The starting design is an antibody Fv set against a bacterial virulence factor domain-containing protein.

Starting design: VH: EVQLVESGGGLVQPGGSLRLSCAASGFTFSSSYMNWVRQAPGKGLEWVGEIKNKRYLYTTHYAESVKGRFTISRDDSKNSLYLQMNSLKTEDTAVYYCAREPDTSGQVVRPGDYDAPWGQGTTVTVSS VL: DIVMTQTPLSLSVTPGQPASISCKSSQSLLGPDGGYYLNWVLQKPGQSPQRLIYEASNRDSGVPDRFSGSGSGTDFTLKISRVEAEDVGVYYCMQSVLLRTFGQGTKLEIK

Target: MKLTSIYWRDIPAQVVGKQGRQRCKQELEPRFQQAIDRAAMRAGRGSSAAYLEDWRRETELLEGDLEQLVRERARALERRFPPAELERVVKAGGRAGASAR

Structure prediction before any mutation:
Amino acid sequence: MKLTSIYWRDIPAQVVGKQGRQRCKQELEPRFQQAIDRAAMRAGRGSSAAYLEDWRRETELLEGDLEQLVRERARALERRFPPAELERVVKAGGRAGASAR
Amino acid sequence: EVQLVESGGGLVQPGGSLRLSCAASGFTFSSSYMNWVRQAPGKGLEWVGEIKNKRYLYTTHYAESVKGRFTISRDDSKNSLYLQMNSLKTEDTAVYYCAREPDTSGQVVRPGDYDAPWGQGTTVTVSS
Amino acid sequence: DIVMTQTPLSLSVTPGQPASISCKSSQSLLGPDGGYYLNWVLQKPGQSPQRLIYEASNRDSGVPDRFSGSGSGTDFTLKISRVEAEDVGVYYCMQSVLLRTFGQGTKLEIK
Repeated sequence: MKLTSIYWRDIPAQVVGKQGRQRCKQELEPRFQQAIDRAAMRAGRGSSAAYLEDWRRETELLEGDLEQLVRERARALERRFPPAELERVVKAGGRAGASAR
Repeated sequence: EVQLVESGGGLVQPGGSLRLSCAASGFTFSSSYMNWVRQAPGKGLEWVGEIKNKRYLYTTHYAESVKGRFTISRDDSKNSLYLQMNSLKTEDTAVYYCAREPDTSGQVVRPGDYDAPWGQGTTVTVSS
Repeated sequence: DIVMTQTPLSLSVTPGQPASISCKSSQSLLGPDGGYYLNWVLQKPGQSPQRLIYEASNRDSGVPDRFSGSGSGTDFTLKISRVEAEDVGVYYCMQSVLLRTFGQGTKLEIK
């Protein structure tokens, strides 16, 4: 199966799993889309085509239950960005930088 | 049965105001995103704007042609969508449709989960 | 705004024959999740619009399997394998990756 983590710049937004003909998608908690919107406005990339260019995806091949893997990855991404860290990334225009990884 | 019924259209003078309503039934309105789309006589479809659900704080977006003049709102307790149109122009003359867009986050998507019904439309005529 | 361009704008088809409608966008319709957010909408004479296809290739509930959508990036196609009389109307493509924009429409008539 394929598990894809979706980011706007370095801010995670959702996880998508595909297994055969089945698909499961889990959006992260609303604070992440709110953070993306704020970061995009600060970076001058709001509702323009530039906003769409900054989406990126990281795909892995995994074995296991589709829904469980999608949910677990979404929770793991949320845990990597507690409110203080997410605010810092927003103020940096959505860029976490090499030292923040 | 899924239904969307627009109302409130009519004849109005340029510079006037009009409020459209869209009554929804047969689906979970509160979890849906909603759109307004219009069609001028003899012309194609034009998107007017959207309103998100409670999870996205009812955020709205508008086409440039109506921004600052039109306001979309909703009342989830009444399963109703609204379009407040101010400073109307003759080019706003159209049939106005409401349309549903589902929010399917957190579930495996199956055929039919993306049902996106349209209403029958209500006619707005802006004329001197 | 993403500009949507349909070709042809008008199409006359003999019943039972295939039909194909092209839709091109001014920029990629690739969404955050890797899907292509291109929809096909049909407006039959005297009726309100109805969606046929979402995310480029998925048929809505109740849409006959003679309708198929394909494409990626900026180039998309709606195909009807065997046109029937009830298929007459105006077909619109619509992007939903950045707000919404409709194509000009393609009028399908029976020859």

All structures and binding outcomes here are computed, and none has been measured. Numbering runs sequentially along each chain; binder residues carry VH or VL, and the rest belong to the target.

CDR-H3 lies along a target strand, with VH G106 and VH V109 bonding backbone to backbone with K25 and R23. VH Y56 and VH S105 hydrogen-bond to E27, and VH V108 rests against E67. VL D33 and VL E55 form salt bridges with K25 and R23 respectively, while VL P32 meets W55, and VL V97 and VL L98 cover helical L52 and S48.

Does the first trial, VL P32W in CDR-L1, disrupt association with the target? Yes, predicted association suffers badly. Proline sits against W55, whereas the tryptophan variant cannot be placed reliably. A compact, rigid ring may suit this spot better than a bulky one.

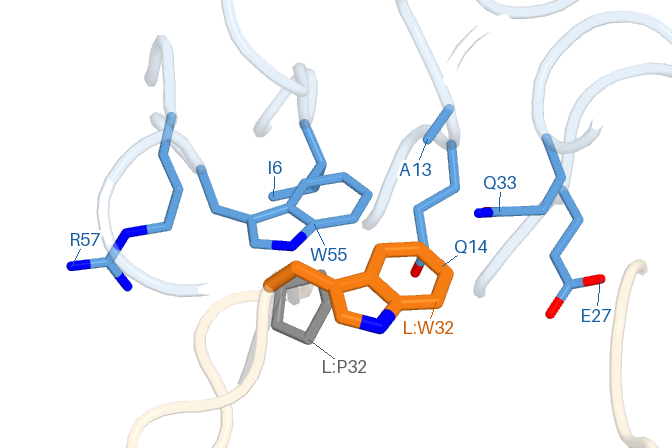
VL P32W, with the old side chain gray, the new one orange, and target residues including W55 and R57 blue. Only one of the repeated predictions is pictured each time, with dashes for its possible hydrogen bonds; the text follows the consensus of the predictions, so the two can differ.

Does VL D33H, next along the loop, bring stronger binding than the starting design's? No, predicted binding weakens. Aspartate pairs with positive K25, a salt bridge that mostly neutral histidine would probably lose, though the variant's pose is too uncertain to tell.

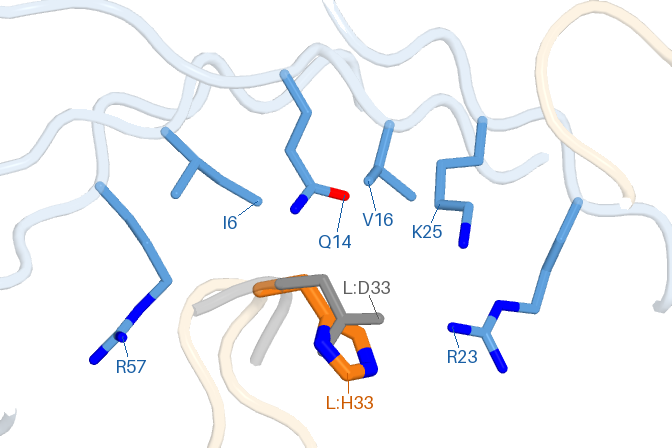
VL D33H beside target R23, K25 and R57.

Is VL V97K, in CDR-L3, a stronger or weaker binder? Far weaker, by prediction. Valine makes a nonpolar contact with L52, and lysine yields no dependable pose. Putting a charge against leucine is a plausible cost.

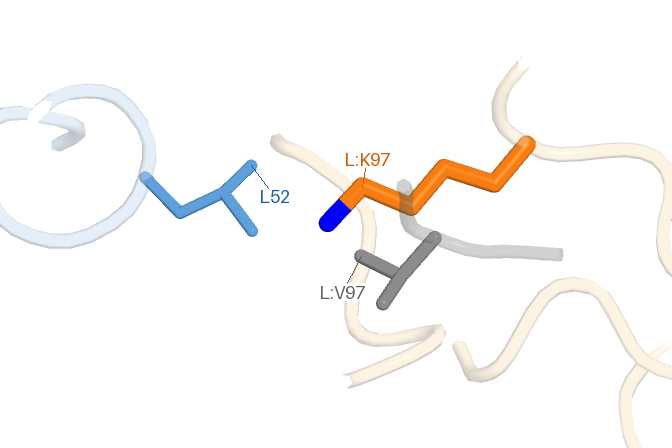
VL V97K with target L52.

Consider VL P32V. Does it raise, lower or preserve binding? It sharply lowers predicted binding, and no trustworthy pose emerges. Valine is small and nonpolar too, so the fit against W55 may depend on proline's particular shape or its restraint of the backbone.

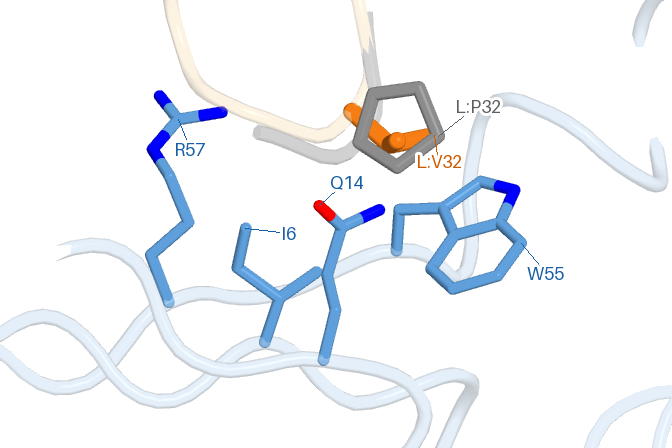
VL P32V among target I6, Q14, W55 and R57.

With VH P111E in CDR-H3, does the antibody hold on as well as before? Yes, and it is predicted to hold far better. Neither residue contacts the target consistently, and VH Y114 loses its hydrogen bond to R23, so the contacts leave the gain unexplained. Perhaps removing proline frees the loop, or a negative charge suits this basic stretch of target. This variant becomes the current lead.

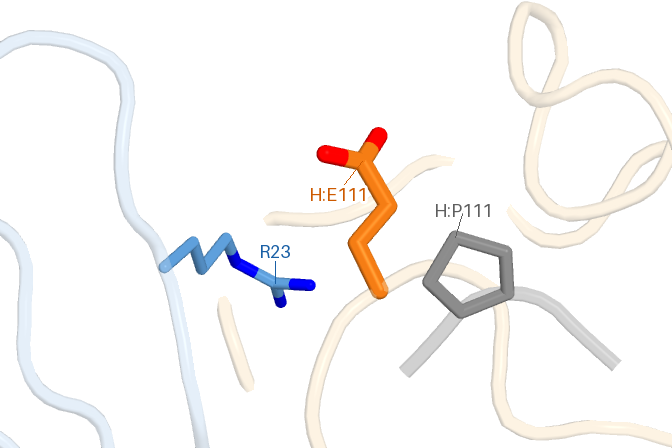
VH P111E near target R23, with the old binder laid onto the new pose.

Does adding VH V109E disrupt association? Yes, modelled association weakens. In the current lead, valine only grazes R23; glutamate lies against it, with a backbone hydrogen bond and a salt bridge. VH V108 and VH Y114 also gain hydrogen bonds, to E67 and R23. These gains cannot explain a decline, though stripping water from glutamate might cost more than they repay.

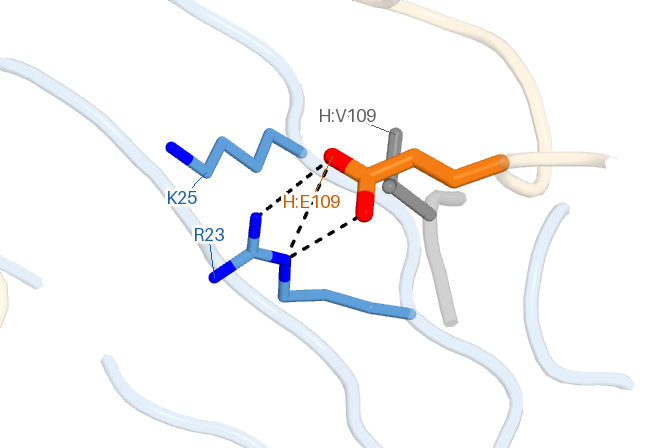
VH V109E by target R23 and K25, with the old binder overlaid on the new pose.

Does VH S105N, also in CDR-H3, bring stronger binding than the current lead's? Yes, stronger binding is predicted. Serine at this stage only brushes E27, while asparagine settles against it and hydrogen-bonds to its backbone. The longer polar side chain may reach the strand more comfortably. The current lead now carries VH S105N and VH P111E.

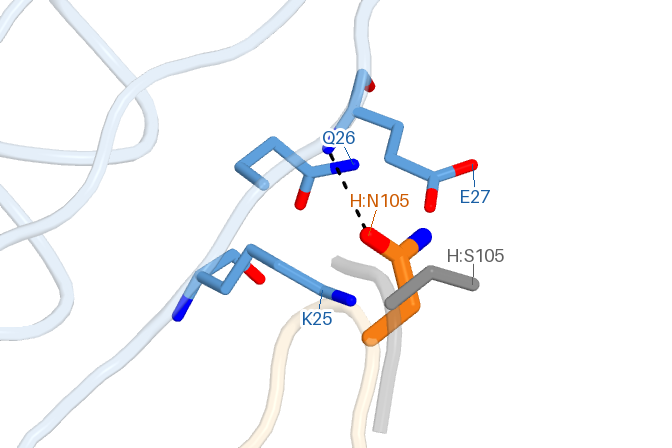
VH S105N along target K25, Q26 and E27, with the old binder laid onto the new pose.

Is the neighboring VH T104D variant stronger or weaker? Neither, it is computed to be about on par. Threonine scarcely meets K25, whereas aspartate forms salt bridges with R23 and K25. Their attraction may merely offset lost interactions with water, and threonine stays.

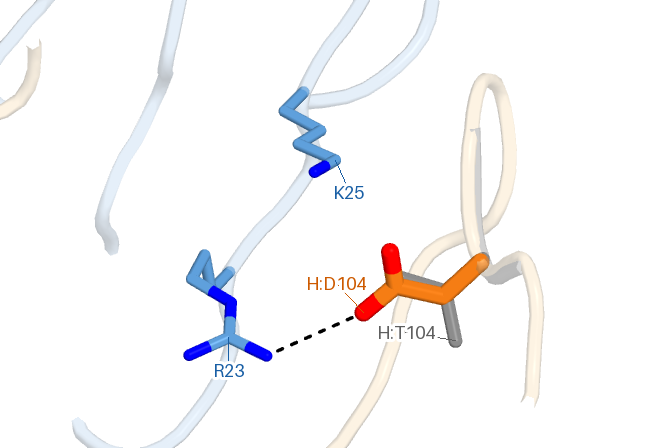
VH T104D with target R23 and K25.

Consider VH N105W. Does binding rise, fall or hold? It falls steeply in the prediction. Asparagine bonds to the backbone of E27, but the tryptophan variant has no reliable placement. Its large ring probably cannot reproduce that close polar fit.

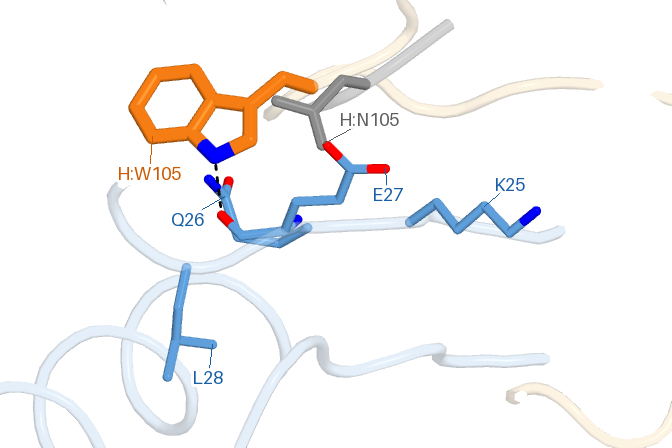
VH N105W beside target K25 through L28.

Does VH Q107E, in CDR-H3, hold the target as well as the current lead does? No, its expected hold is weaker. Both residues only skim R23, C24 and K25. Elsewhere, hydrogen bonds appear from VH Y33 and VH R55 to E27 and from VH Y56 to L28, but the salt bridges from VH R55 to E27 and VL E55 to R23 disappear. The harm may therefore be indirect.

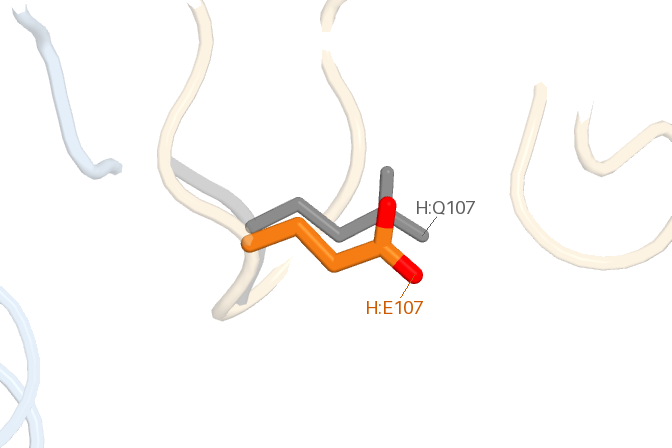
VH Q107E, with no target residue near enough to draw.

Does VL V97W disrupt association? Yes, computed association declines. Tryptophan keeps valine's contact with L52, but neighboring VL L98 comes away from S48. The extra bulk may keep CDR-L3 from sitting closely on the helix.

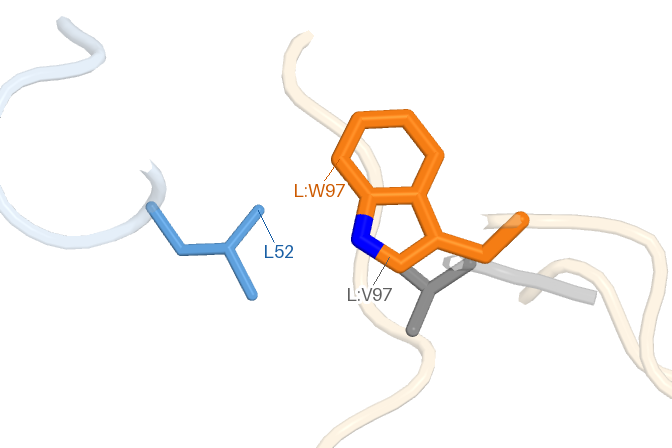
VL V97W with target L52.

Does VL P32D bring about stronger binding? No, predicted binding is much weaker. Aspartate still lies against W55 but lacks proline's backbone hydrogen bond to R57, and CDR-L3 loses its contacts with L52 and S48. VH R110 gains contact with Q22 and VH E111 a salt bridge with R21, apparently without compensating. Proline may help seat VL as a whole.

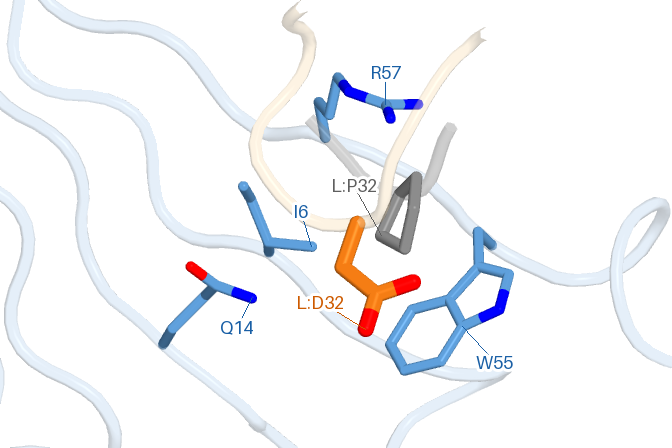
VL P32D among target I6, Q14, W55 and R57.

Is VH Q107R a stronger or weaker binder than the current lead? Neither, the two are predicted to be about level. Like glutamine, arginine makes only glancing contact with R23, C24 and K25, so its charge seems to matter little. Glutamine stays.

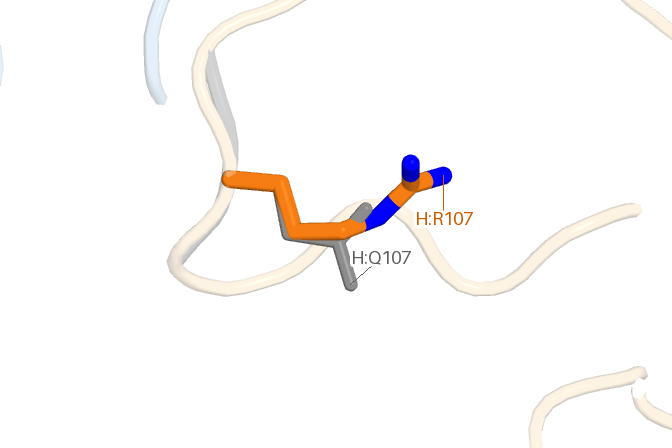
VH Q107R, with no target residue within drawing range.

Consider VH R55Y in CDR-H2. Does it raise, lower or preserve binding? It greatly lowers modelled binding. In the current lead, arginine forms a salt bridge with E27, while tyrosine merely brushes E27 through P30. Losing the positive partner for that glutamate is the likely cause.

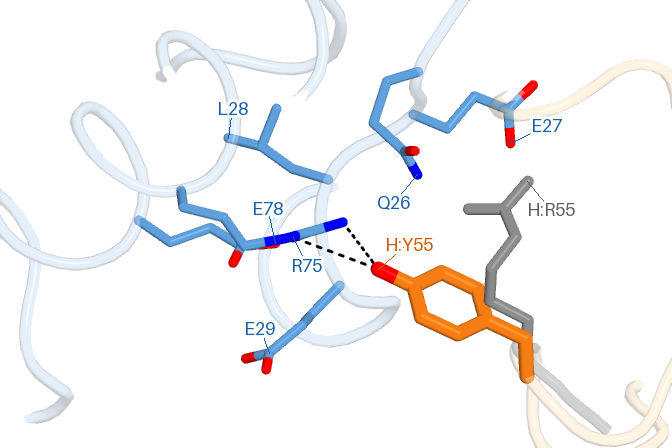
VH R55Y near target Q26 through E29, with the old binder overlaid on the new pose.

Does VH R110W, in CDR-H3, hold on as well as before? Yes, about as well by prediction. Arginine hardly reaches R21; tryptophan lies against R21 and Q22, and VH E111 also closes against R21. More touching surface brings no evident benefit here, and the mutation is not kept.

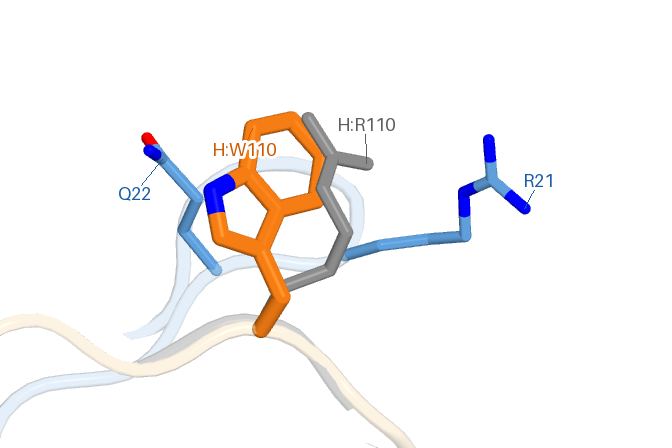
VH R110W with target R21 and Q22.

Does VL D33W disrupt association? Yes, it is expected to weaken. Aspartate by now only grazes I6, R23 and R57, and tryptophan is similarly loose against I6, V16 and R57. VH E111 gains contact with R21, but VL V97 parts from L52, suggesting that the large ring shifts how VL sits.

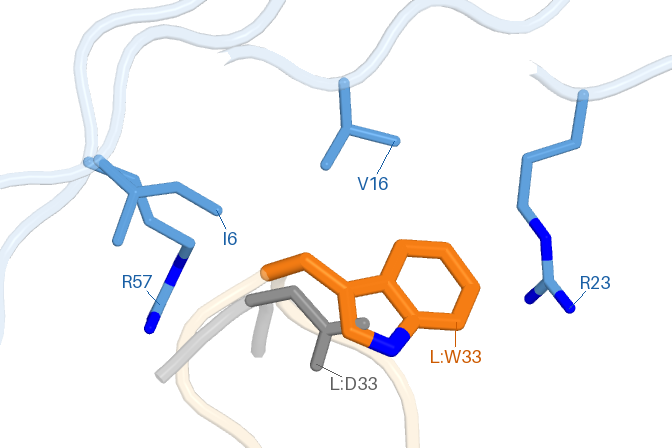
VL D33W among target I6, V16, R23 and R57.

Does VH Q107S bring stronger binding? No, predicted binding roughly matches the current lead's, and glutamine remains. Serine has the same faint contact with R23, C24 and K25. Size seems unimportant here, with only the acidic replacement faring worse.

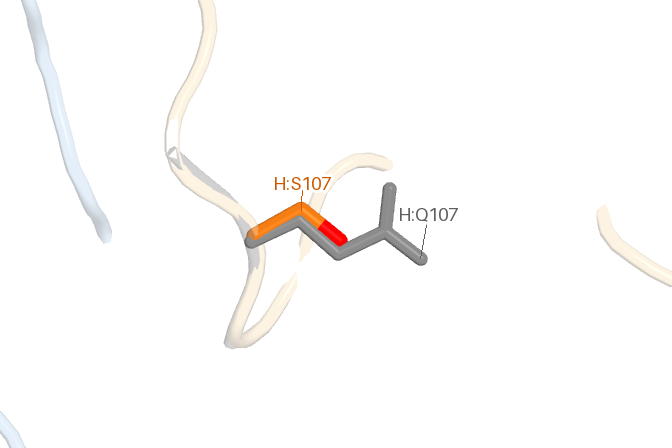
VH Q107S, with no target residue close enough to show.

Is VH N105T a stronger or weaker binder? Weaker, as modelled. Threonine still rests against E27 and bonds to its backbone, and it adds a hydrogen bond to Q26. The contacts do not account for the drop, although its branched shape may suit the loop less well.

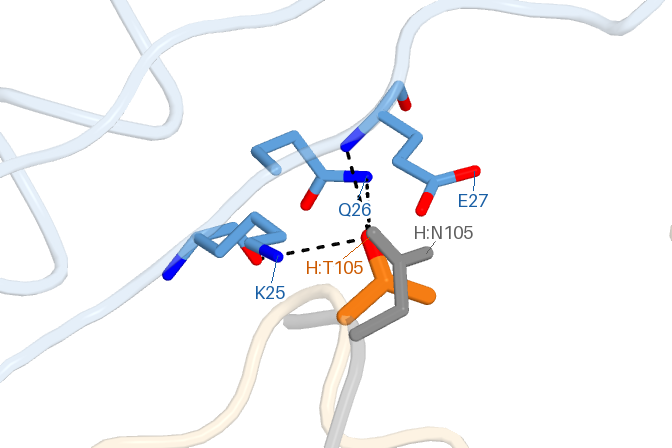
VH N105T along target K25, Q26 and E27.

The best design overall carries VH S105N and VH P111E. It is predicted to bind far better than the start, with moderate confidence in its modelled interface.

Final design: VH: EVQLVESGGGLVQPGGSLRLSCAASGFTFSSSYMNWVRQAPGKGLEWVGEIKNKRYLYTTHYAESVKGRFTISRDDSKNSLYLQMNSLKTEDTAVYYCAREPDTNGQVVREGDYDAPWGQGTTVTVSS VL: DIVMTQTPLSLSVTPGQPASISCKSSQSLLGPDGGYYLNWVLQKPGQSPQRLIYEASNRDSGVPDRFSGSGSGTDFTLKISRVEAEDVGVYYCMQSVLLRTFGQGTKLEIK

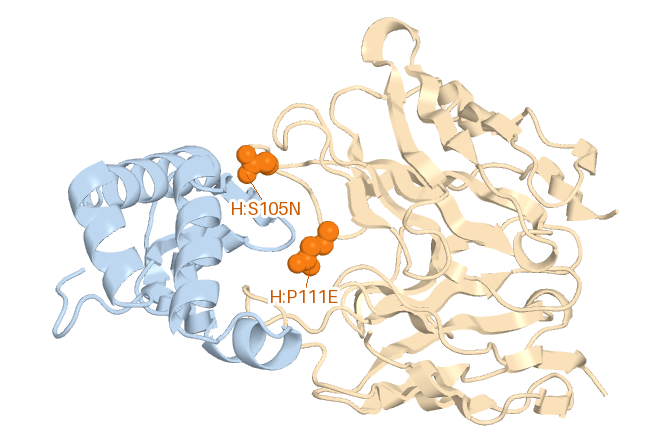
The whole final complex, target pale blue and binder pale orange, with the side chains from VH S105N and VH P111E as orange spheres.

So what does this target want from a binder? The predictions favor a CDR-H3 that follows its backbone, with VH G106, VH V109 and VH E111 bonding to K25, R23 and R21, and nonpolar VH V108 nestled among Q22, C24, L66 and E67. They prefer glutamate to proline at VH 111, and asparagine to serine, threonine or tryptophan at VH 105. E27 is met by positive VH R55 and a hydrogen bond from VH Y56, and R23 by negative VL E55. They also favor proline at VL 32 against W55, aspartate at VL 33, and compact, nonpolar VL V97 on L52, beside VL L98 on S48.

The same predictions argue against replacing VL P32 or VH R55, putting bulk at VH 105, VL 33 or VL 97, and placing lysine at VL 97 or glutamate at VH 107 or VH 109. Extra salt bridges or packing alone do not ensure better predicted binding.